# Reshaping a nanobody against an ABM domain

The nanobody in this tutorial covers a surface of an ABM domain-containing protein where helices run beside a β-strand. The site offers hydrophobic side chains, exposed backbone and a few charges. Every statement about binding is inferred from predicted structures, and neither structures nor outcomes are measured.

Target sequence: MKISNPDWILMANLTIVAHINAKEDQVELVKSELLKLIPPTLKEEGCLNYDLHQDNENPAHFMFYENWESRELWQQHSAGQPLKDFGAATEGAVEGIQIHEMTQIV

Starting nanobody: DVQLVESGGGLVQPGGSLRLSCVASGFIIFFRDMGWVRQAPGKGLEWVSEIEMDEKTYYADSVKGRFAISRDNAKNTLYLQMNRLKPEDTAVYYCARGEVRDGDYDYAGQGTQVTVSS

Folding the sequences together gives this model.
């Protein structure tokens, strides 16, 4: 076994798993606004996928599974106008978020 | 209801350190630029530091290299680490939320007193 393969480790994409929890009486608003993020995000530099999920047992829980070519390009997305608009449109409707930055192993 | 609650102020000798905290409620700090401003006795408001949504950080020249702004999105909390404190850092420190369309801050907390005195 070669003791290193630094090229694929150093060039690995960034995986983001983002959890969004809506207030129970705001689920449809939050879902509608999350859906608006998808078309512009798929056009952004470095976005490889941007997949929105809703928890089958908790409809107020949403999850994005995303891959980006770099952390820098994801950071540009995180400060982009679509996310600013989302934050404004859903103010008071989101209970919380958690974001996990991950590296794909296999 | 939007609320920003600062804490961590106190009396400290010159050269000491303090860590300020600001717990936000009514909004998610991840979606906003956040900052610290301060007001010394008898003076106007002075901008201190800002952290943007992309985590880029900015500092007033008077605090650069001594203060560090950070946030914890899971706790919805903003921090200001203050090191090598000087008497001129004496002020009420306010946590502030950036306006969505940029420009001014649109909300600030009640403030926490920091006093640097020998």
């Amino acid at each position: 076994m070669k003791i290193s393969n630094p090229d694929w480790i150093l060039m690995a994409n960034l995986t983001i798993v983002a959890h969004i929890n809506a207030k129970e009486d705001q689920v449809e608003l939050v879902k509608s606004e999350l859906l608006k993020l998808i078309p512009p995000t798929l056009k952004e530099e470095g976005c490889l996928n941007y997949d929105l999920h809703q928890d089958n047992e908790n409809p107020a829980h949403f999850m994005f599974y995303e891959n980006w070519e770099s952390r820098e390009l994801w950071q540009q997305h995180s400060a982009g106008q679509p996310l600013k608009d989302f934050g404004a449109a859903t103010e008071g409707a989101v209970e919380g978020i958690q974001i996990h930055e991950m590296t794909q192993i296999v | 209801d939007v609320q920003l609650v600062e804490s961590g102020g106190g009396l400290v000798q010159p050269g000491g350190s303090l860590r300020l905290s600001c717990v936000a409620s009514g909004f998610i700090i991840f979606f906003r630029d956040m900052g610290w401003v301060r007001q010394a006795p008898g003076k106007g408001l002075e901008w201190v530091s800002e952290i943007e949504m992309d985590e880029k950080t900015y500092y007033a020249d008077s605090v650069k290299g001594r203060f560090a702004i950070s946030r914890d999105n899971a706790k919805n909390t903003l921090y200001l680490q203050m090191n090598r404190l000087k008497p001129e850092d004496t002020a009420v420190y306010y946590c502030a939320r950036g306006e969505v369309r940029d420009g001014d801050y649109d909300y600030a907390g009640q403030g926490t007193q920091v006093t640097v005195s020998s």

Residues are numbered sequentially along each chain, without an antibody numbering scheme. In the binder's first loop, Ile28 lies against target Val94, Gly96 and Ile97, Phe30 against target Ile97 and Ile99, and Phe31 against target Leu83, Phe86 and Gly87. Binder Arg32 and Arg97 both form salt bridges with target Glu91.

In the binder's second loop, Met53 and Asp54 meet the target's helical surface, while Glu55 pairs with target Arg71. Each round makes substitutions in the current lead, the best design so far.

## The second loop and the helical surface

Round 1 flags M53Q with D102Y as a possible no-op for predicted affinity, so the starting design stays the current lead. Binder Gln53 keeps methionine's contacts with target Ala79 and Lys84, and its amide adds a hydrogen bond to the backbone of target Ser78. Binder Asp102 only grazes target Lys84, and Tyr102 finds no lasting partner. An added hydrogen bond does not guarantee a better design.

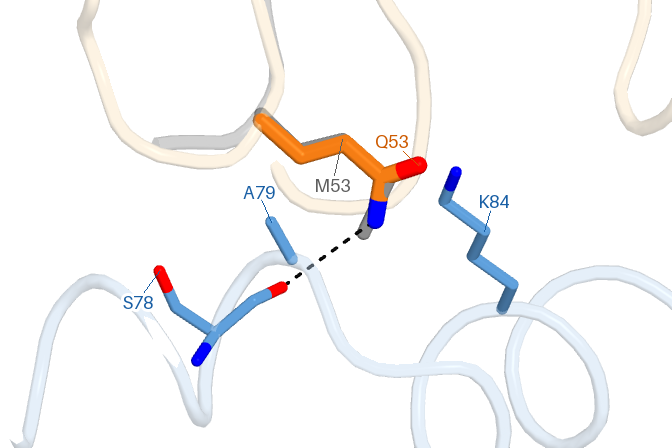
M53Q is shown with the old side chain in gray, the new one in orange, and target Ser78, Ala79 and Lys84 in blue. In every panel, a dashed line is a polar contact in that particular model; some don't hold up in repeat predictions, and the text doesn't count them.

As long as round 2's M53Q and D54G are included, the binder is predicted to outbind the current lead, and both carry forward. Binder Gln53 again bonds to the backbone of target Ser78 and rests against target Lys84. Binder Gly54 gives up aspartate's packing and its backbone hydrogen bond to target Gln75, merely brushing target Gln75, Ser78 and Ala79. Comparison with round 1 points toward D54G, although D102Y also differs. Glycine may ease the loop's turn or avoid the cost of partly burying a charge.

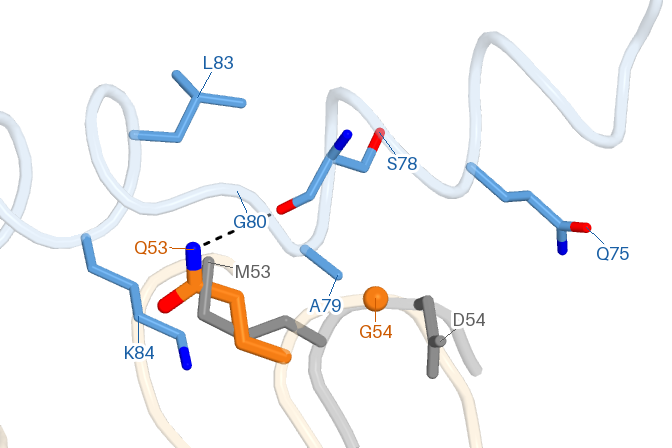
M53Q and D54G appear beside target Gln75, Ser78, Ala79 and Lys84.

## The two loops across helix and strand

With I28F and R32Y applied in round 3, predicted binding is greatly reduced. The variant has no reliable placement on the target, so its new contacts are unknown. Phenylalanine may be too bulky where binder Ile28 meets the strand, and tyrosine cannot replace the charge that binder Arg32 offers target Glu91.

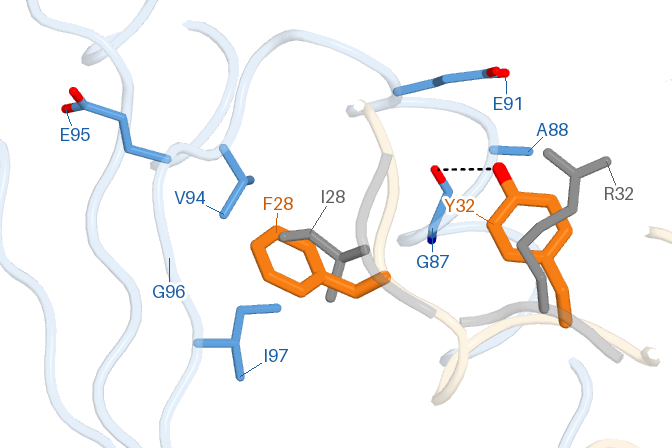
I28F and R32Y are drawn with target Gly87, Glu91, Val94, Gly96 and Ile97.

Were the binder to take on R32S and G54T, as in round 4, the expected result would be a large loss of binding. No dependable binding geometry emerges. Serine removes a salt bridge to target Glu91, while branched threonine restricts the binder's backbone near target Ala79. Either could be responsible.

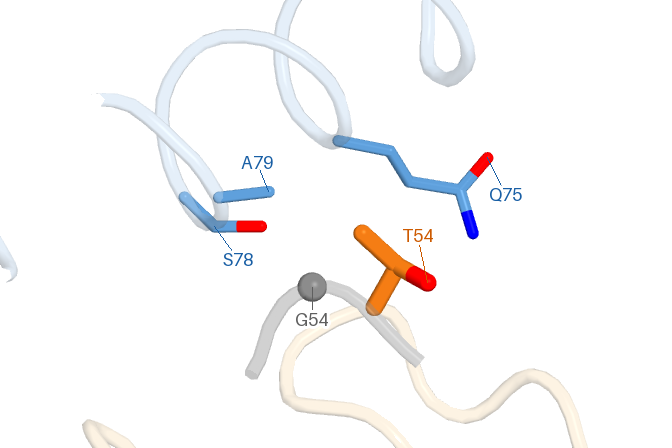
G54T is shown near target Gln75, Ser78 and Ala79.

In round 5, modeling suggests that F31W with G54H greatly loosens binding relative to the current lead. The nanobody's position becomes uncertain. Tryptophan's larger ring may not fit where binder Phe31 meets target Phe86 and Gly87, but histidine also adds bulk to the second loop.

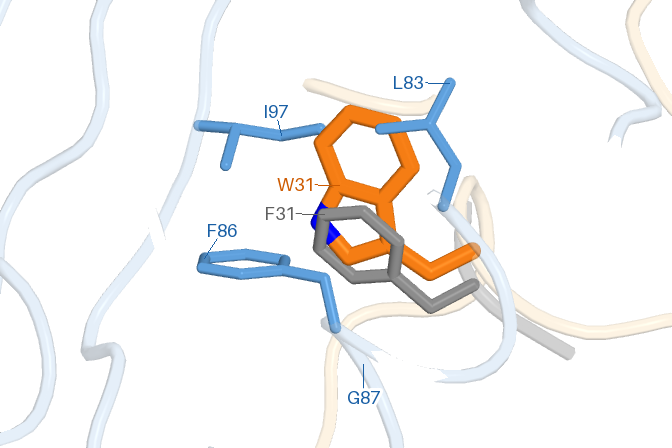
F31W appears with target Leu83, Phe86, Gly87 and Ile97.

With F31Y introduced in round 6, predicted affinity holds about steady, and the current lead keeps Phe31. Tyrosine preserves the contacts with target Phe86 and Gly87 and also reaches target Leu83. A glycine leaves the target's backbone exposed, which plausibly suits either flat ring, and the hydroxyl brings no evident benefit.

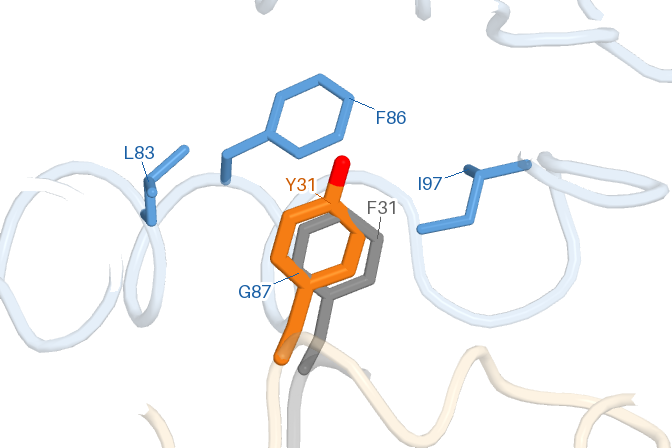
F31Y is drawn beside target Leu83, Phe86, Gly87 and Ile97.

Round 7 flags I28Q with R32Y for a possible loss of predicted affinity. Binder Gln28 hydrogen-bonds to the backbone of target Val94 and Glu95 but loses isoleucine's contact with target Ile97. Binder Tyr32 trades the salt bridge for a hydrogen bond to the backbone of target Gly87. The nanobody shifts, bringing its Phe31 onto target Ile97 and its Val100 off target Ala88. The setback is smaller than in round 3, so alongside Tyr32, glutamine appears better tolerated than phenylalanine at binder position 28.

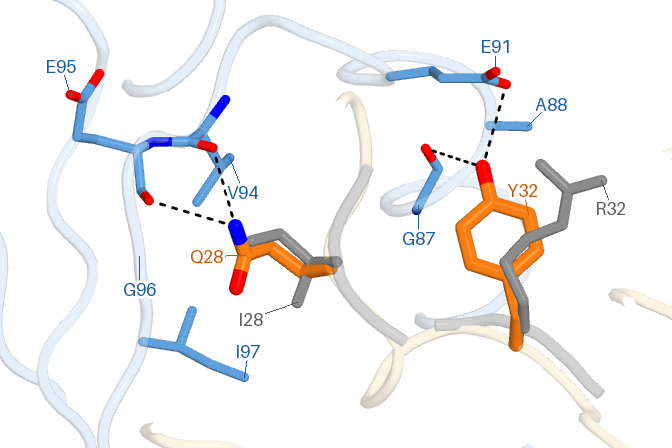
I28Q and R32Y appear with target Gly87, Glu91, Val94, Glu95 and Ile97.

As long as round 8's R32H and G54A are included, the binder is expected to fall far short of the current lead. It cannot be placed with confidence. Histidine is shorter than arginine and mostly neutral, so it is probably a poor partner for target Glu91. Any cost of the added methyl group at binder position 54 cannot be separated out.

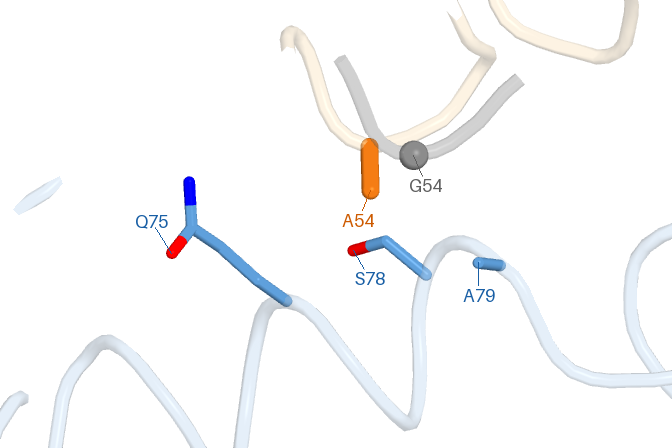
G54A is shown beside target Gln75, Ser78 and Ala79.

With F30N and G54Y applied in round 9, computed binding is sharply reduced, and no convincing complex results. Small, polar asparagine is unlikely to cover target Ile97 and Ile99 as binder Phe30 does, and tyrosine may crowd the second loop against the helix.

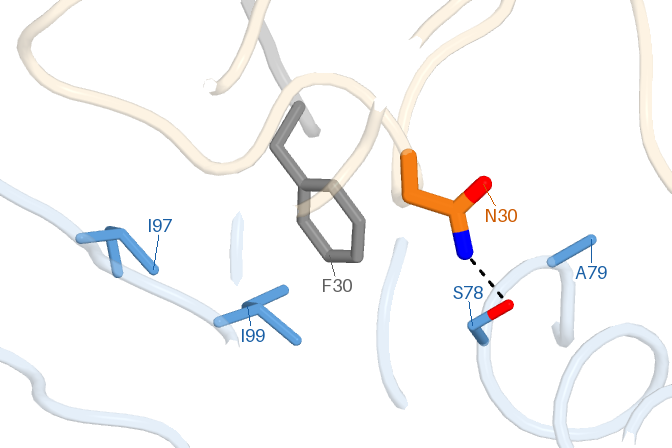
F30N is drawn with target Ser78, Ala79, Ile97 and Ile99.

Were the binder to adopt round 10's G26Q and F31R, the predicted result would be much weaker binding. Its orientation is unresolved. Binder Gly26 only skims target Gly92, whereas binder Phe31 covers a nonpolar patch. A charge on that patch is the more obvious suspect, though replacing glycine could also reshape the loop.

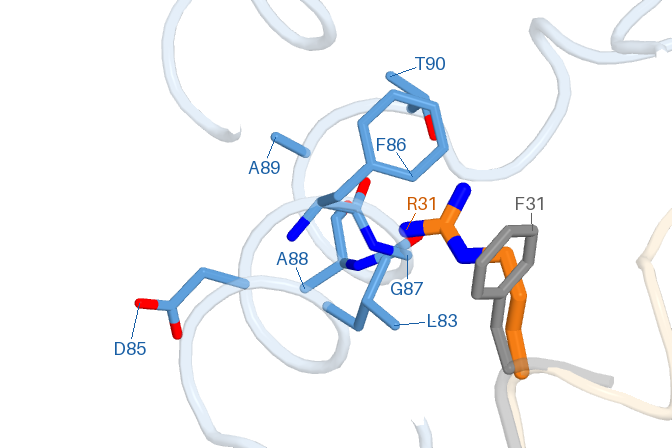
F31R, with the variant laid onto the earlier design's pose, is shown near target Leu83, Asp85, Phe86 and Gly87.

Round 11's model suggests that Q53Y alone greatly loosens binding, leaving no trustworthy arrangement to inspect. In the current lead, binder Gln53 bonds to the backbone of target Ser78 and lies along target Lys84. Methionine also fits here without that bond, so the likelier problem is a rigid ring in a space suited to a slender, flexible chain.

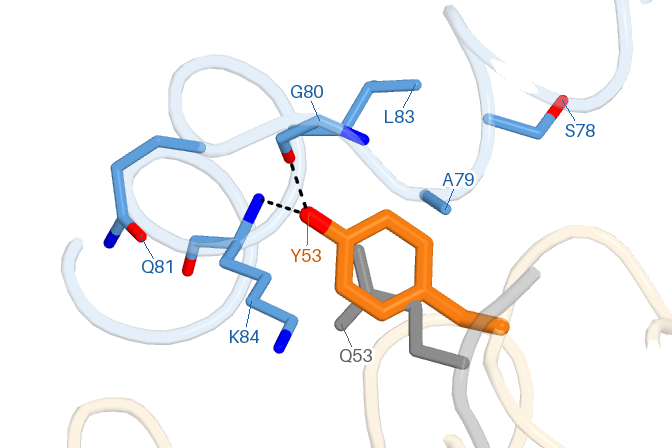
Q53Y appears among target Ser78, Ala79, Gly80 and Lys84.

With F30Y and G54D introduced in round 12, predicted affinity falls steeply. Yet binder Tyr30 still covers target Ile97 and Ile99 and adds a hydrogen bond to target Ser78. Binder Asp54 regains its original contacts with target Gln75 and Ala79, and binder Phe27 settles against target Glu91. These contacts do not explain the loss. One possibility is that stripping water from the hydroxyl and carboxylate costs more than the new interactions repay.

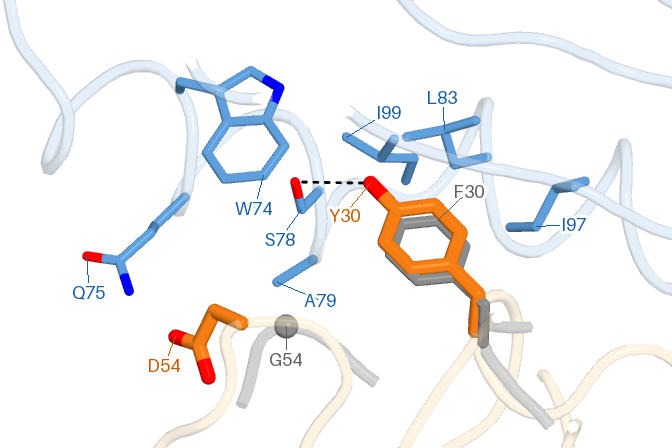
F30Y and G54D are shown with target Gln75, Ser78, Ala79, Ile97 and Ile99.

Round 13 flags F31S with V100I for a possible large drop in computed affinity. No clear binding mode is found. Serine is probably too small and polar to replace the ring against target Phe86 and Gly87, while isoleucine enlarges the third-loop side chain that touches target Ala88.

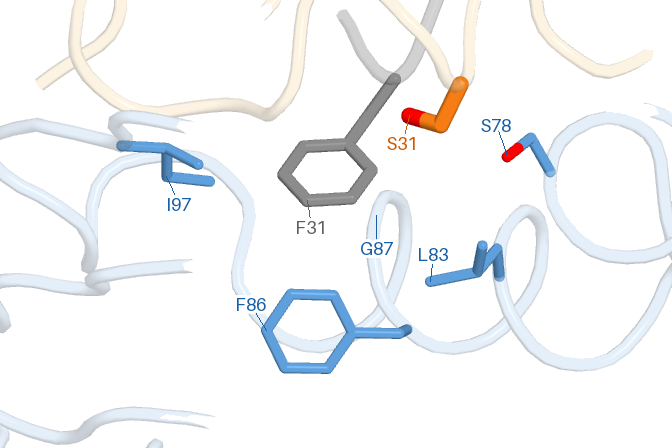
F31S is drawn near target Leu83, Phe86 and Gly87.

## The rim and its neighboring contacts

As long as round 14's F27I and G54R are included, the binder is predicted to trail the current lead by a wide margin. Its placement is again unreliable. Binder Phe27 has only glancing contact with target Glu91, so suspicion falls more on the long, charged arginine beside the helix, though neither substitution is tested alone.

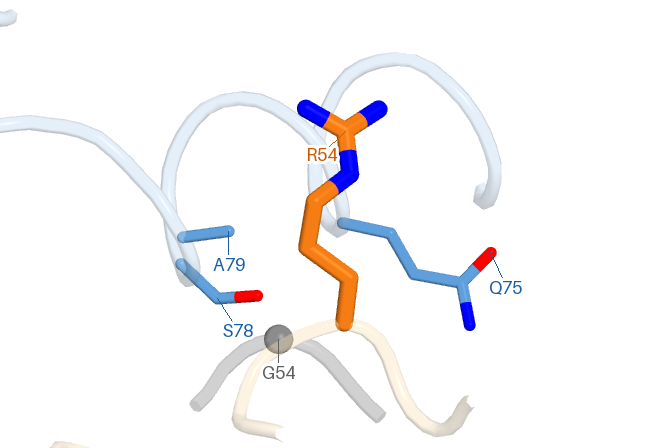
G54R appears next to target Gln75, Ser78 and Ala79.

With Y105F applied in round 15, predicted binding is enhanced, and this variant becomes the current lead. Neither tyrosine nor phenylalanine at binder position 105 touches the target consistently, so direct contacts do not account for the gain. Removing the hydroxyl may alter how the third loop sits against the rest of the nanobody.

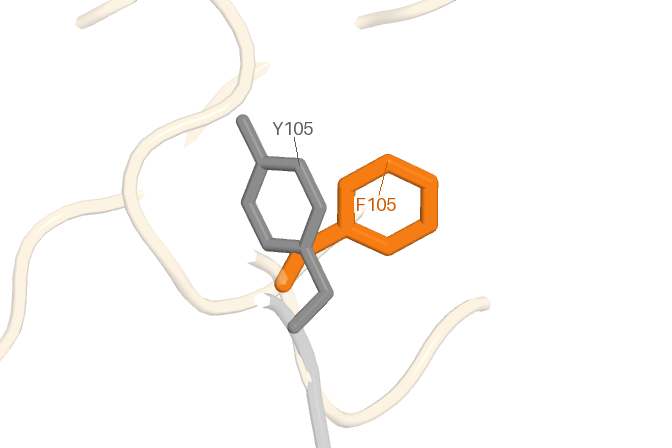
Y105F is shown with no target residue close enough to draw.

Were the binder to take on F31A and E55N in round 16, the modeled result would be a severe loss of binding, with no well-defined complex. Alanine removes the ring that covers target Phe86 and Gly87. Binder Glu55, which began in a salt bridge, only grazes target Gln75 in the current lead, making the missing ring the more plausible cause.

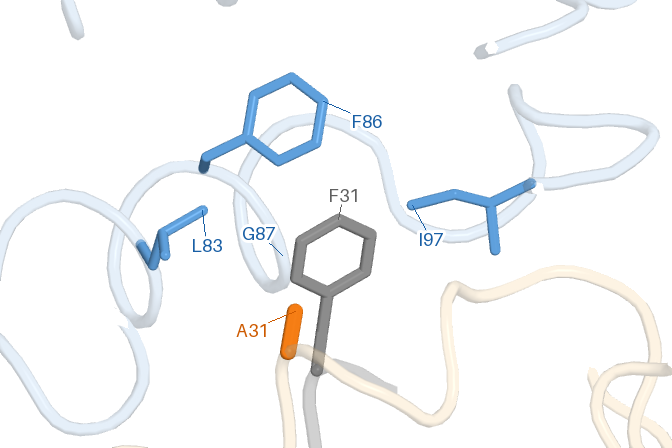
F31A is drawn with target Leu83, Phe86, Gly87 and Ile97.

The modeled complex in round 17 suggests that F27M with E55G tightens binding, and both join the current lead. Binder Met27 touches target Glu91 only lightly, where Phe27 had come to rest against it. Binder Gly55 loses glutamate's faint contact with target Gln75, and binder Asn73 no longer meets target Ile97. Thinner contacts do not explain an improvement, but either substitution might relieve strain in its loop.

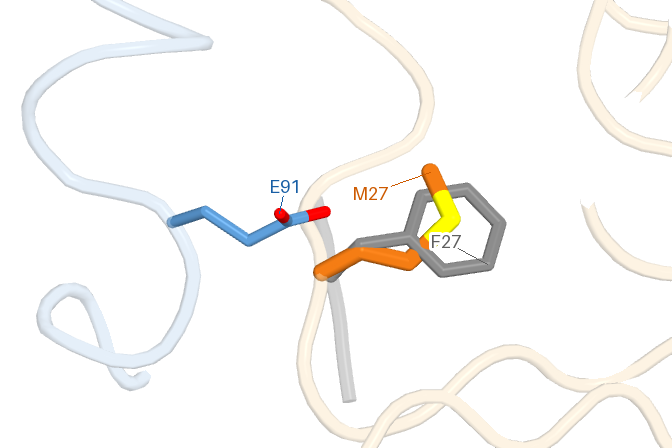
F27M is shown beside target Glu91.

With F30I and G54N introduced in round 18, expected affinity falls sharply, and the current lead stands. The variant's contacts cannot be read with confidence. Isoleucine is hydrophobic but may lack the reach of binder Phe30 across target Ile97 and Ile99, while asparagine puts a polar side chain back at binder position 54.

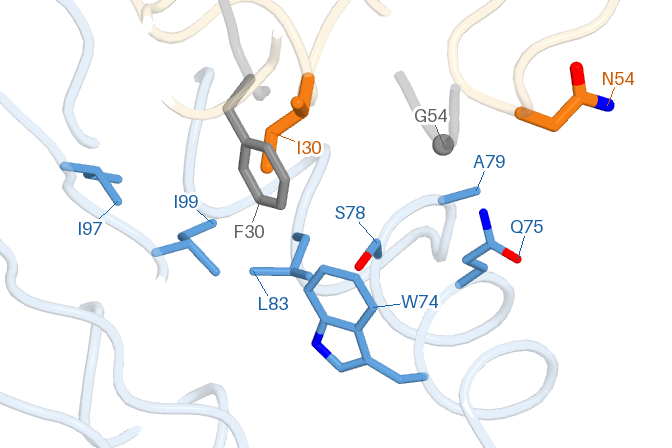
F30I and G54N appear with target Gln75, Ser78, Ala79, Ile97 and Ile99.

## The interface as a whole

The best design comes from round 17 and carries F27M, M53Q, D54G, E55G and Y105F. It is predicted to bind far better than the starting nanobody, with moderate confidence in the modeled interface.

Final nanobody: DVQLVESGGGLVQPGGSLRLSCVASGMIIFFRDMGWVRQAPGKGLEWVSEIEQGGKTYYADSVKGRFAISRDNAKNTLYLQMNRLKPEDTAVYYCARGEVRDGDFDYAGQGTQVTVSS

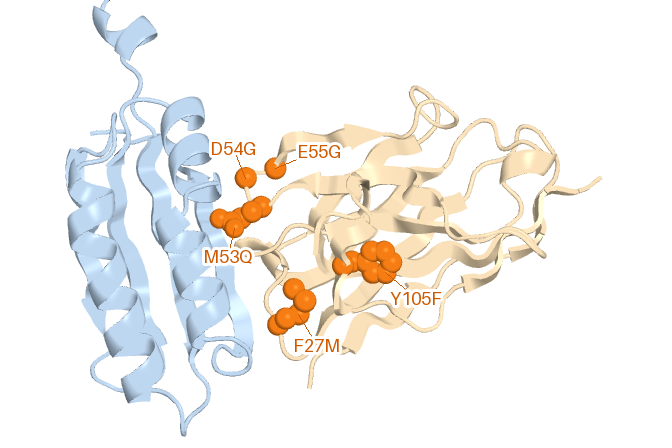
The whole final complex shows the target in pale blue and the binder in pale orange, with side chains that differ from the start as orange spheres.

The predictions favor keeping the first loop's hydrophobic contacts: binder Ile28 on target Val94, Gly96 and Ile97, binder Phe30 on target Ile97 and Ile99, and binder Phe31 on target Leu83, Phe86 and Gly87. Tyrosine serves about equally well at binder position 31. They also favor positive charge facing target Glu91, supplied by binder Arg32 and Arg97, although the latter is never varied.

In the binder's second loop, they favor a slender side chain at position 53, where the final glutamine bonds to the backbone of target Ser78 and Gly80, followed by glycines at 54 and 55. Away from the main contacts, binder Phe105 is preferred to tyrosine, and Met27 is supported only together with Gly55.

The predictions disfavor tyrosine at binder position 53, along with designs that replace Ile28, Phe30, Arg32 or Gly54, or put a small, charged or oversized residue at 31. Apart from Q53Y, these warnings rest on paired substitutions, so each position's share remains uncertain. Extra hydrogen bonds do not appear to make up for lost packing and charge pairing on this surface.